Biochemist: The target is a bacterial tRNA-binding protein, or possibly one domain of it: MAIDFDQFLAVDMRVGRVAAVEEFPQARKPAWKLTIDFGPEIGVKRSSAQITNYGREELEGRLVVAVVNFPPRQIGPSMSEVLCLGASDEEGQIILLEPRSDVPLGARVE

The starting antibody Fv, numbered sequentially along each chain, is: VH: QVQLQQSGAELSKPGASVKMSCKASGYTFTDYSMHWIKQRPGQGLEWIGYIIPENGRTEYNQNFKDKATLTADKSSSTAYMELSSLTSEDSAVYYCARITDTSGYWGQGTTLTVSS VL: DIQLTQSPSSLAVSAGDNVTMSCKSSQSLYDLKWHDNALAWYQQKPGQSPKLLIYWASNRASGVPDRFTGSGSGTDFTLTISRVQVEDLAIYYCHQFLLLPTFGGGTKLEIK

The two are predicted to dock like this:
């Protein structure tokens, strides 16, 4: 299942920083509401995510990688605007992707 | 109690435009997108698009990009849809709906008849 | 766009029968973020607005009788109505919200 390079470029993945973490009791499954800063060009975006394996303090200020070009989706009373990327560990918990060193907010993943 | 009250039936001529409304009550209008759906007589449901009243962002079904314009007025908690360049194919019932992953609240529908 | 194909387009049954109808998606509706299928079922009785029956493939909305059961995953989904009642006369639509929303073509249920 090879892809063309244009297919890769169509997925807009950016680095952002978690600016706020809020409780999401209205969600069907345990989740956080994230506010994520992707810099001045992209701006601040919201995401609902099942990552309560992370505490609030662990998430605040953390760099994340997200897809920013999906249409927003209405999850309960919240618009989810971006998809934070992660991978499942052996226990099925989502482990977030992040840069190993600082990069500018809004940096495009290449 | 969530309610979506739509404007009354419209009778229009081909080539005209029409603007219909959907007044929301019983919830925080700016927390939820508002969808619009077309249903021609004896036919299925066809999604037109939605608007996010908080910031005015819209998403459209490609088939309606040149036909429908969605707007919202936060101060009156009212969503609007304007249909342009009317033809007989636009004769239908039009619904507004507040749709989430776990809920769907629909207005009563606005019937549009386009005839000469 | 994600296409939803419903079958049959119509059927007629006797009150008390069990009914099954299908919704097939052109691509998987499994939501990786929420670990569930972004598929809903709506009921539209004659002269009425659609009413949500099932959300996230298998969860009944408030006030929906337990004779309505949603099942399936991925690309294949089923709505089952056990002990069909006269008031179940309606058109049933599946609806996906994984991407930009779409509806299936509907299944019309008639009671003989």
């Amino acid at each position: 299942m090879a892809i063309d390079f244009d297919q890769f470029l169509a997925v807009d993945m950016r680095v952002g920083r978690v600016a706020a973490v809020e409780e999401f009791p209205q969600a069907r499954k345990p989740a956080w509401k994230l506010t994520i800063d992707f810099g001045p060009e992209i701006g601040v975006k919201r995401s609902s995510a099942q990552i309560t394996n992370y505490g609030r303090e662990e998430l605040e200020g953390r760099l994340v990688v997200a897809v920013v070009n999906f249409p927003p989706r209405q999850i309960g009373p919240s618009m989810s605007e971006v998809l934070c990327l992660g991978a499942s560990d052996e226990e099925g918990q989502i482990i977030l992707l992040e840069p190993r060193s600082d990069v500018p907010l809004g940096a495009r993943v290449e | 109690q969530v309610q979506l009250q739509q404007s009354g039936a419209e009778l229009s001529k081909p080539g005209a435009s029409v603007k219909m409304s959907c007044k929301a009550s019983g919830y925080t209008f700016t927390d939820y997108s508002m969808h619009w759906i077309k249903q021609r007589p004896g036919q299925g449901l066809e999604w037109i698009g939605y608007i996010i009243p908080e910031n005015g962002r819209t998403e459209y079904n490609q088939n309606f990009k040149d036909k429908a314009t969605l707007t919202a007025d936060k101060s009156s908690s009212t969503a609007y849809m304007e249909l342009s360049s009317l033809t007989s194919e636009d004769s239908a019932v039009y619904y507004c709906a507040r749709i989430t992953d776990t809920s769907g609240y629909w207005g009563q529908g606005t019937t549009l008849t386009v005839s000469s | 766009d994600i296409q939803l194909t419903q079958s049959p387009s119509s059927l007629a049954v006797s009150a008390g029968d069990n009914v099954t109808m299908s919704c097939k998606s052109s691509q998987s509706l499994y939501d990786l973020k929420w670990h569930d299928n972004a598929l809903a079922w709506y009921q539209q009785k004659p002269g009425q607005s659609p009413k949500l029956l099932i959300y996230w493939a298998s969860n009944r909305a408030s006030g929906v009788p337990d004779r309505f059961t949603g099942s399936g995953s991925g690309t294949d989904f089923t709505l089952t109505i056990s002990r069909v009642q006269v008031e179940d006369l309606a058109i049933y639509y599946c609806h996906q919200f994984l991407l930009l929303p779409t509806f299936g073509g509907g299944t019309k249920l008639e009671i003989k």

Where does it sit?

Structural biologist: On target strands and loops spanning Phe70 to Leu83, with Arg28, Lys29 and Arg46 to Gln50 alongside. All structures and outcomes here are computer predictions, with nothing measured.

Biochemist: What does light-chain His35Lys in CDR-L1 do?

Structural biologist: It is predicted to be tolerated. Histidine only grazes target Lys29, Gln50 and Ile94, while lysine hydrogen-bonds to the Gly92 backbone without apparent benefit. The parent, our running best, stays.

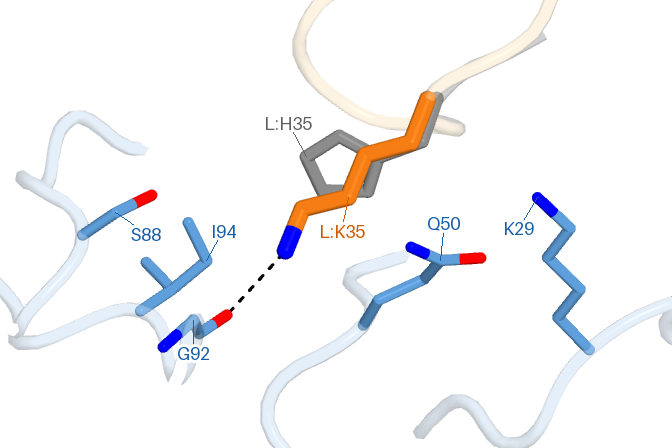
Light-chain His35Lys near target Lys29, Gln50, Gly92 and Ile94, with the old side chain gray, the new orange and the target blue. In every panel, a dashed line is a polar contact in that particular model; a bond that most other predictions lack is treated as absent in the text.

Biochemist: And light-chain His35Arg with Leu100Tyr?

Structural biologist: That ranks about level, so neither is kept. Arginine hydrogen-bonds to target Ser88 and Gly92, and tyrosine rests on Pro71 as leucine does.

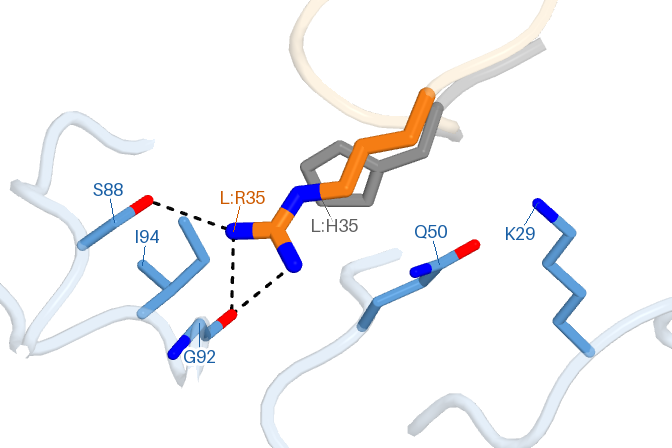
Light-chain His35Arg with target Lys29, Gln50, Ser88, Gly92 and Ile94.

Biochemist: What about heavy-chain Ser33Asp with light-chain Lys33Glu, Trp34Val and Leu99Met?

Structural biologist: This is a better predicted binder and becomes the parent. Like lysine, Glu33 hydrogen-bonds to target Ser48 and Ser80, but it adds a salt bridge to Arg73, plausibly suiting that positive neighborhood. Asp33 trades a side-chain bond to target Gln74 for contact with Met79. Val34 gives up tryptophan's broad packing but bonds through its backbone to target Lys29 and Gln50. Met99 extends from target Phe70 to Pro71. No swap can take sole credit.

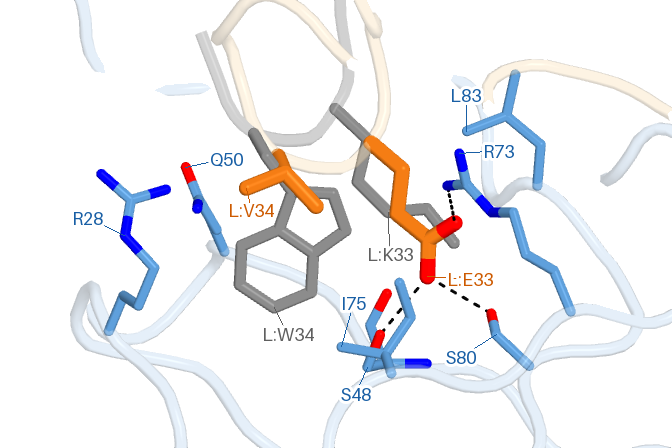
Light-chain Lys33Glu and Trp34Val with target Ser48, Gln50, Arg73, Ile75 and Ser80.

Biochemist: Suppose we reverse two, with heavy-chain Asp33Ser and light-chain Val34Trp?

Structural biologist: The ranking hardly moves, and the parent stands. Serine's Gln74 bond and tryptophan's packing return, while light-chain Glu33 loses bonds to target Ser48 and Ser80. This suggests the earlier gain comes from light-chain Glu33, Met99 or both.

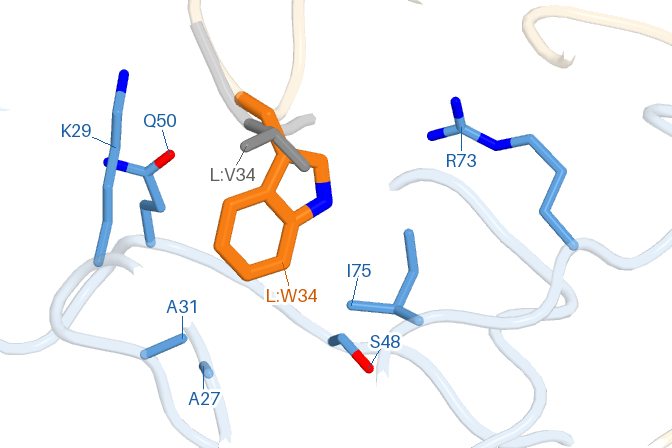
Light-chain Val34Trp with target Lys29, Ala31, Ser48, Gln50 and Ile75.

Biochemist: Heavy-chain Asp101Ser, in CDR-H3?

Structural biologist: It is predicted to be severely damaging. Serine retains the bond to target Gly76, but loses the backbone pairing with Gln74 and the packing on Ile75. Light-chain contacts with target Arg28 and Arg73 also go, so aspartate may position both chains.

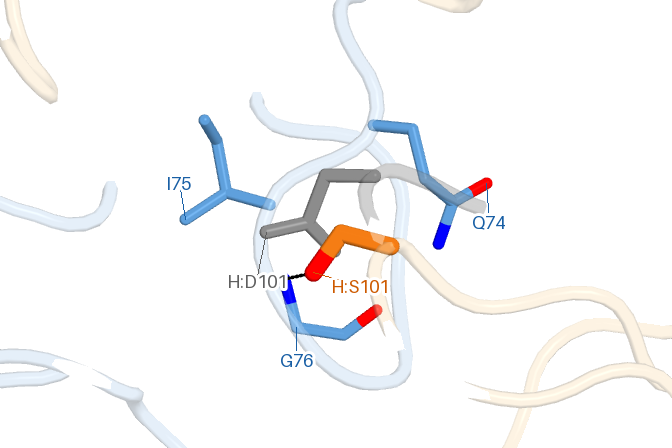
Heavy-chain Asp101Ser with target Gln74, Ile75 and Gly76.

Biochemist: How about heavy-chain Tyr50Pro and Arg57His with light-chain Asp36Glu and Asn59Gly?

Structural biologist: The variant ranks far lower. Both heavy-chain positions let go of target Pro72, and Gly59 loses a faint touch on Arg28. Glu36 salt-bridges target Lys29 as well as Arg28, which fails to rescue the combination.

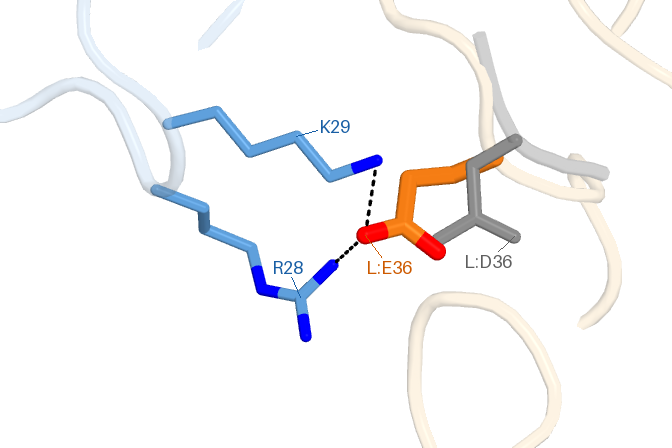
Light-chain Asp36Glu with target Arg28 and Lys29.

Biochemist: And heavy-chain Asp33Asn with light-chain Leu100Met?

Structural biologist: It is a poorer predicted binder. Both positions keep their contacts, so the cause is unclear, though heavy-chain Glu54 loses its salt bridge to target Arg46 and Ile52 leaves Met79.

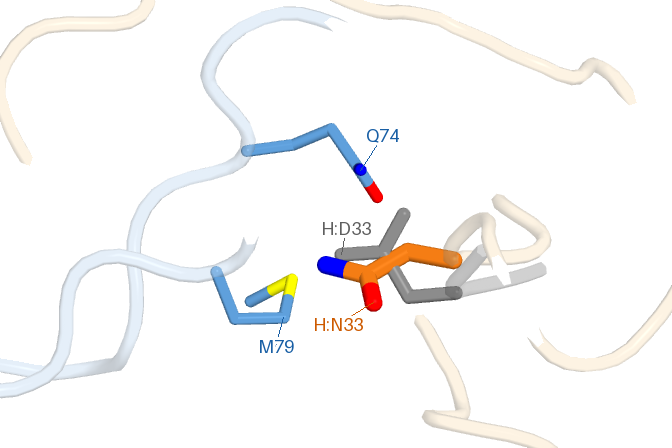
Heavy-chain Asp33Asn with target Gln74 and Met79.

Biochemist: What happens with light-chain Tyr55Trp, in the framework?

Structural biologist: It ranks lower. Either ring lies against target Arg28, but heavy-chain Asp101 loses its backbone pairing with Gln74. Perhaps the bigger ring nudges CDR-H3.

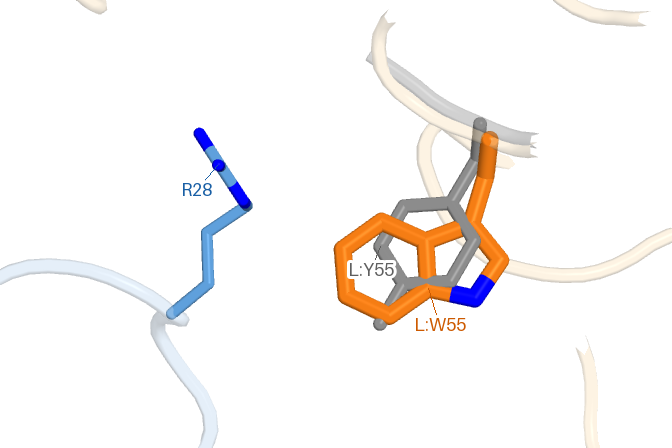
Light-chain Tyr55Trp with target Arg28.

Biochemist: Take heavy-chain Asp31His and Thr100Asn with light-chain Phe97Asp and Leu100Val.

Structural biologist: Together they are predicted to be very damaging. In the parent these positions meet target Pro71, Arg73, Gln74 and Gly76. The variant has no reliable placement, so I cannot single out a cause.

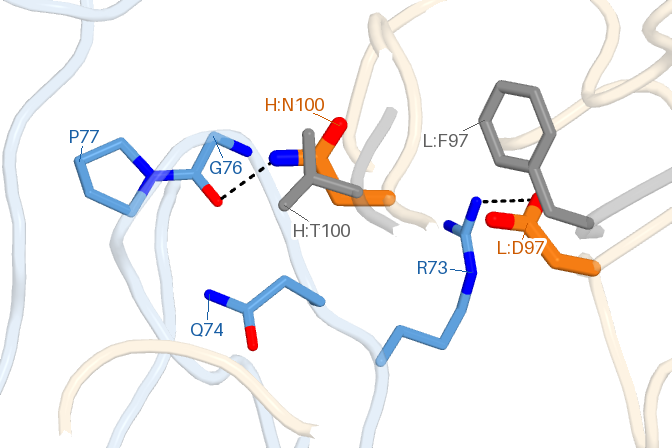
Heavy-chain Thr100Asn and light-chain Phe97Asp with target Arg73, Gln74, Gly76 and Pro77.

Biochemist: Light-chain Val34Pro with Asp36Met?

Structural biologist: That is a much poorer predicted binder. Proline, which lacks a backbone NH, loses valine's bonds to target Lys29 and Gln50. Methionine touches Arg28 but cannot form aspartate's salt bridge. Either loss could matter.

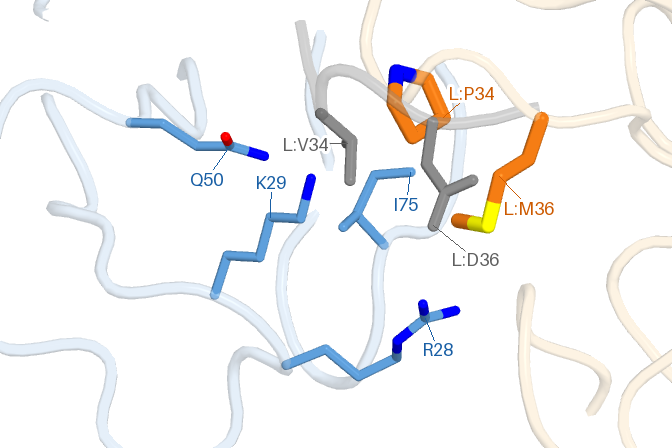
Light-chain Val34Pro and Asp36Met with target Arg28, Lys29, Gln50 and Ile75.

Biochemist: And light-chain Asp36Leu alone?

Structural biologist: It ranks far lower, with no trustworthy pose. Leucine is similar in size to aspartate, so putting a greasy group beside target Arg28 in place of a charge partner is a likely problem.

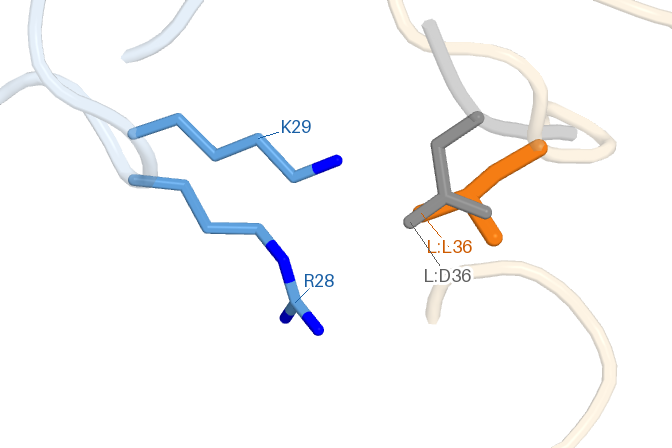
Light-chain Asp36Leu with target Arg28 and Lys29.

Biochemist: What of heavy-chain Asp101Glu with light-chain Asp31Gly, Asp36Asn and Asn59Asp?

Structural biologist: The set is predicted to be highly damaging, and its placement is uncertain. It removes the acids paired with target Arg73 and Arg28 and lengthens the residue against Gln74 to Gly76. Their effects cannot be separated.

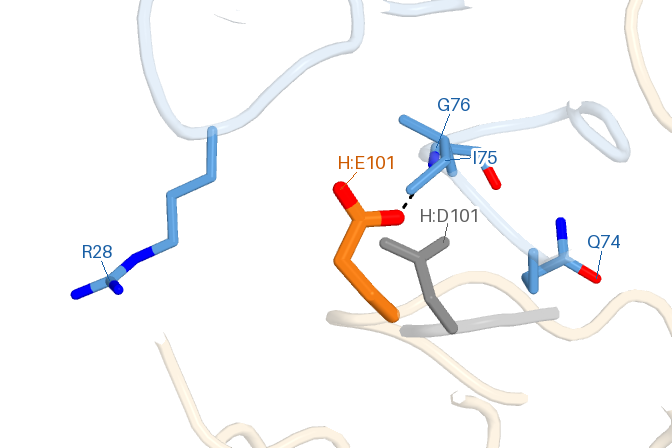
Heavy-chain Asp101Glu with target Arg28, Gln74, Ile75 and Gly76.

Biochemist: How does light-chain Tyr55Gln fare?

Structural biologist: It ranks much lower. Glutamine loses tyrosine's contact with target Arg28, and backbone bonds to Gln74 and Arg73 disappear elsewhere. Given the tryptophan result, this position seems to need a ring of about tyrosine's size.

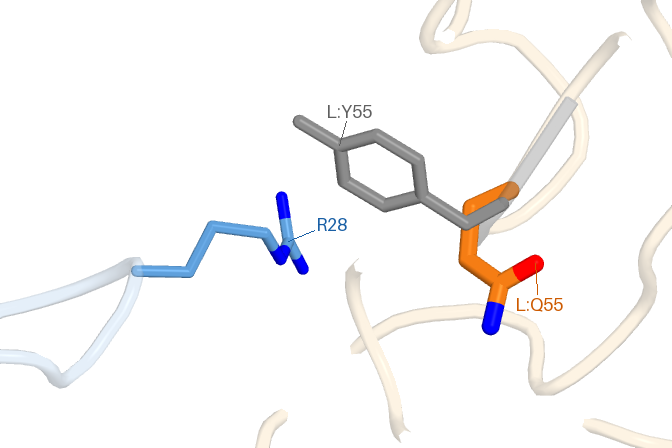
Light-chain Tyr55Gln with target Arg28.

Biochemist: And light-chain Asn59Phe, in CDR-L2?

Structural biologist: It is predicted to be advantageous and is carried forward. Asparagine just brushes target Arg28, whereas phenylalanine packs against it, joining light-chain Tyr55 and Trp56. Aromatic faces suit arginine's flat, charged group, which probably explains the gain.

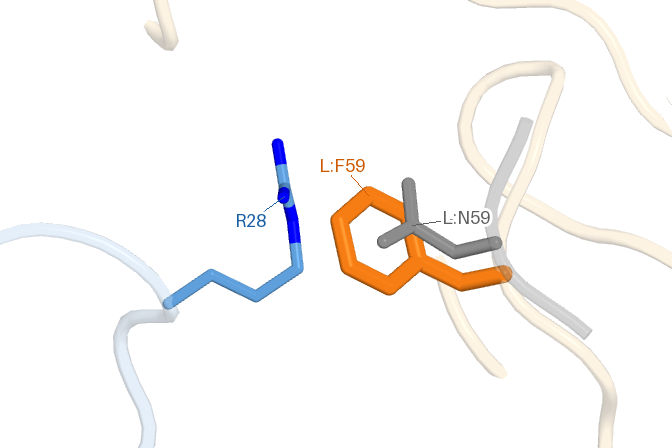
Light-chain Asn59Phe with target Arg28.

Biochemist: What about heavy-chain Thr102Glu with light-chain Ala38Leu?

Structural biologist: This ranks higher and becomes the parent. Neither old residue has a steady contact; glutamate now skims target Gln26 and Arg28, and leucine skims Arg73. The benefit may be indirect: light-chain Leu32 gains packing on target Leu83, Val34 packs on Ile75, and Tyr55 hydrogen-bonds to Arg28. Light-chain Asp36 loses its salt bridge, so that bridge is not indispensable here.

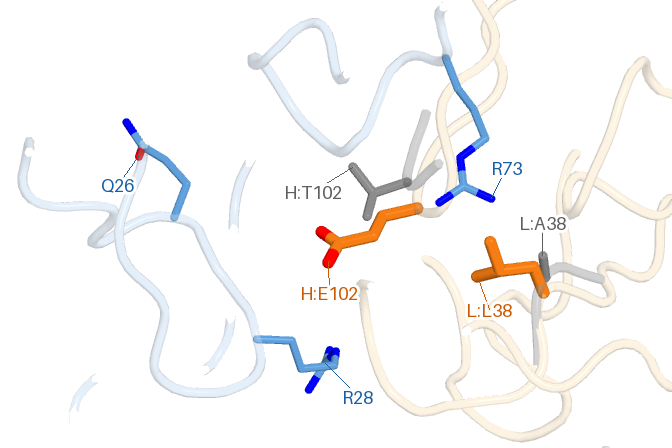
Heavy-chain Thr102Glu and light-chain Ala38Leu with target Gln26, Arg28 and Arg73.

Biochemist: And heavy-chain Glu59Tyr and Thr100Glu with light-chain Glu33Pro and Phe59Tyr?

Structural biologist: That is a far poorer predicted binder, without a dependable pose. Proline cannot reproduce glutamate's bonds to target Ser48, Ser80 and Arg73, but the other swaps alter residues touching Pro71, Gln74 and Arg28, so blame is uncertain.

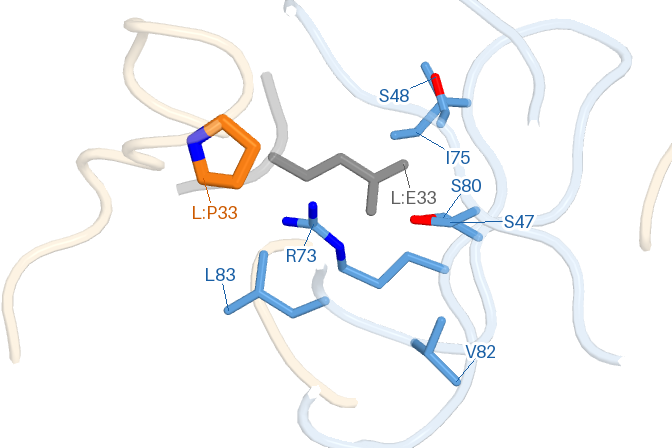
Light-chain Glu33Pro with target Ser48, Arg73, Ser80 and Leu83.

Biochemist: Which design is best overall?

Structural biologist: The one carrying heavy-chain Ser33Asp and Thr102Glu with light-chain Lys33Glu, Trp34Val, Ala38Leu, Asn59Phe and Leu99Met. It is a far better predicted binder than the start, with a confidently modelled interface: VH: QVQLQQSGAELSKPGASVKMSCKASGYTFTDYDMHWIKQRPGQGLEWIGYIIPENGRTEYNQNFKDKATLTADKSSSTAYMELSSLTSEDSAVYYCARITDESGYWGQGTTLTVSS VL: DIQLTQSPSSLAVSAGDNVTMSCKSSQSLYDLEVHDNLLAWYQQKPGQSPKLLIYWASFRASGVPDRFTGSGSGTDFTLTISRVQVEDLAIYYCHQFLMLPTFGGGTKLEIK

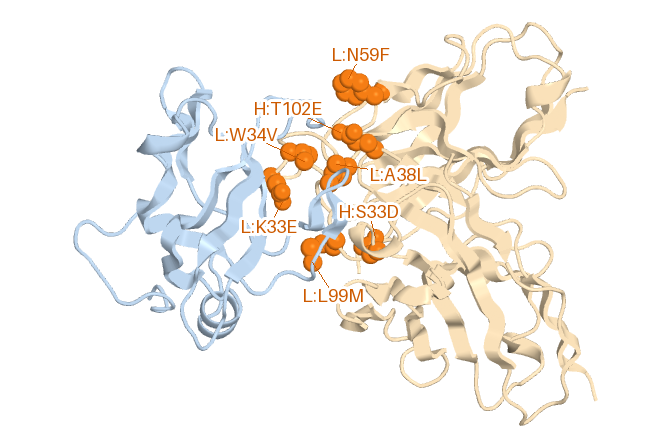
The final complex, with the target pale blue, the binder pale orange and changed side chains as orange spheres.

Biochemist: So what does this target want?

Structural biologist: The predictions favor aromatic rings around target Arg28, from light-chain Tyr55, Trp56 and Phe59, and acids facing Arg73, from light-chain Asp31 and Glu33. They favor heavy-chain Asp101 against target Gln74 to Gly76. Light-chain Met99 and Leu100 supply nonpolar cover for target Phe70 and Pro71, while heavy-chain Tyr50 bonds to Pro72 and Glu54 pairs with Arg46, though these roles are not isolated.

Light-chain position 35 tolerates lysine or arginine, but their extra hydrogen bonds bring no predicted gain. The predictions argue against serine at heavy-chain 101, tryptophan or glutamine at light-chain 55, and a greasy replacement for light-chain Asp36. Prolines at contact positions also look risky, although they appear only alongside other swaps.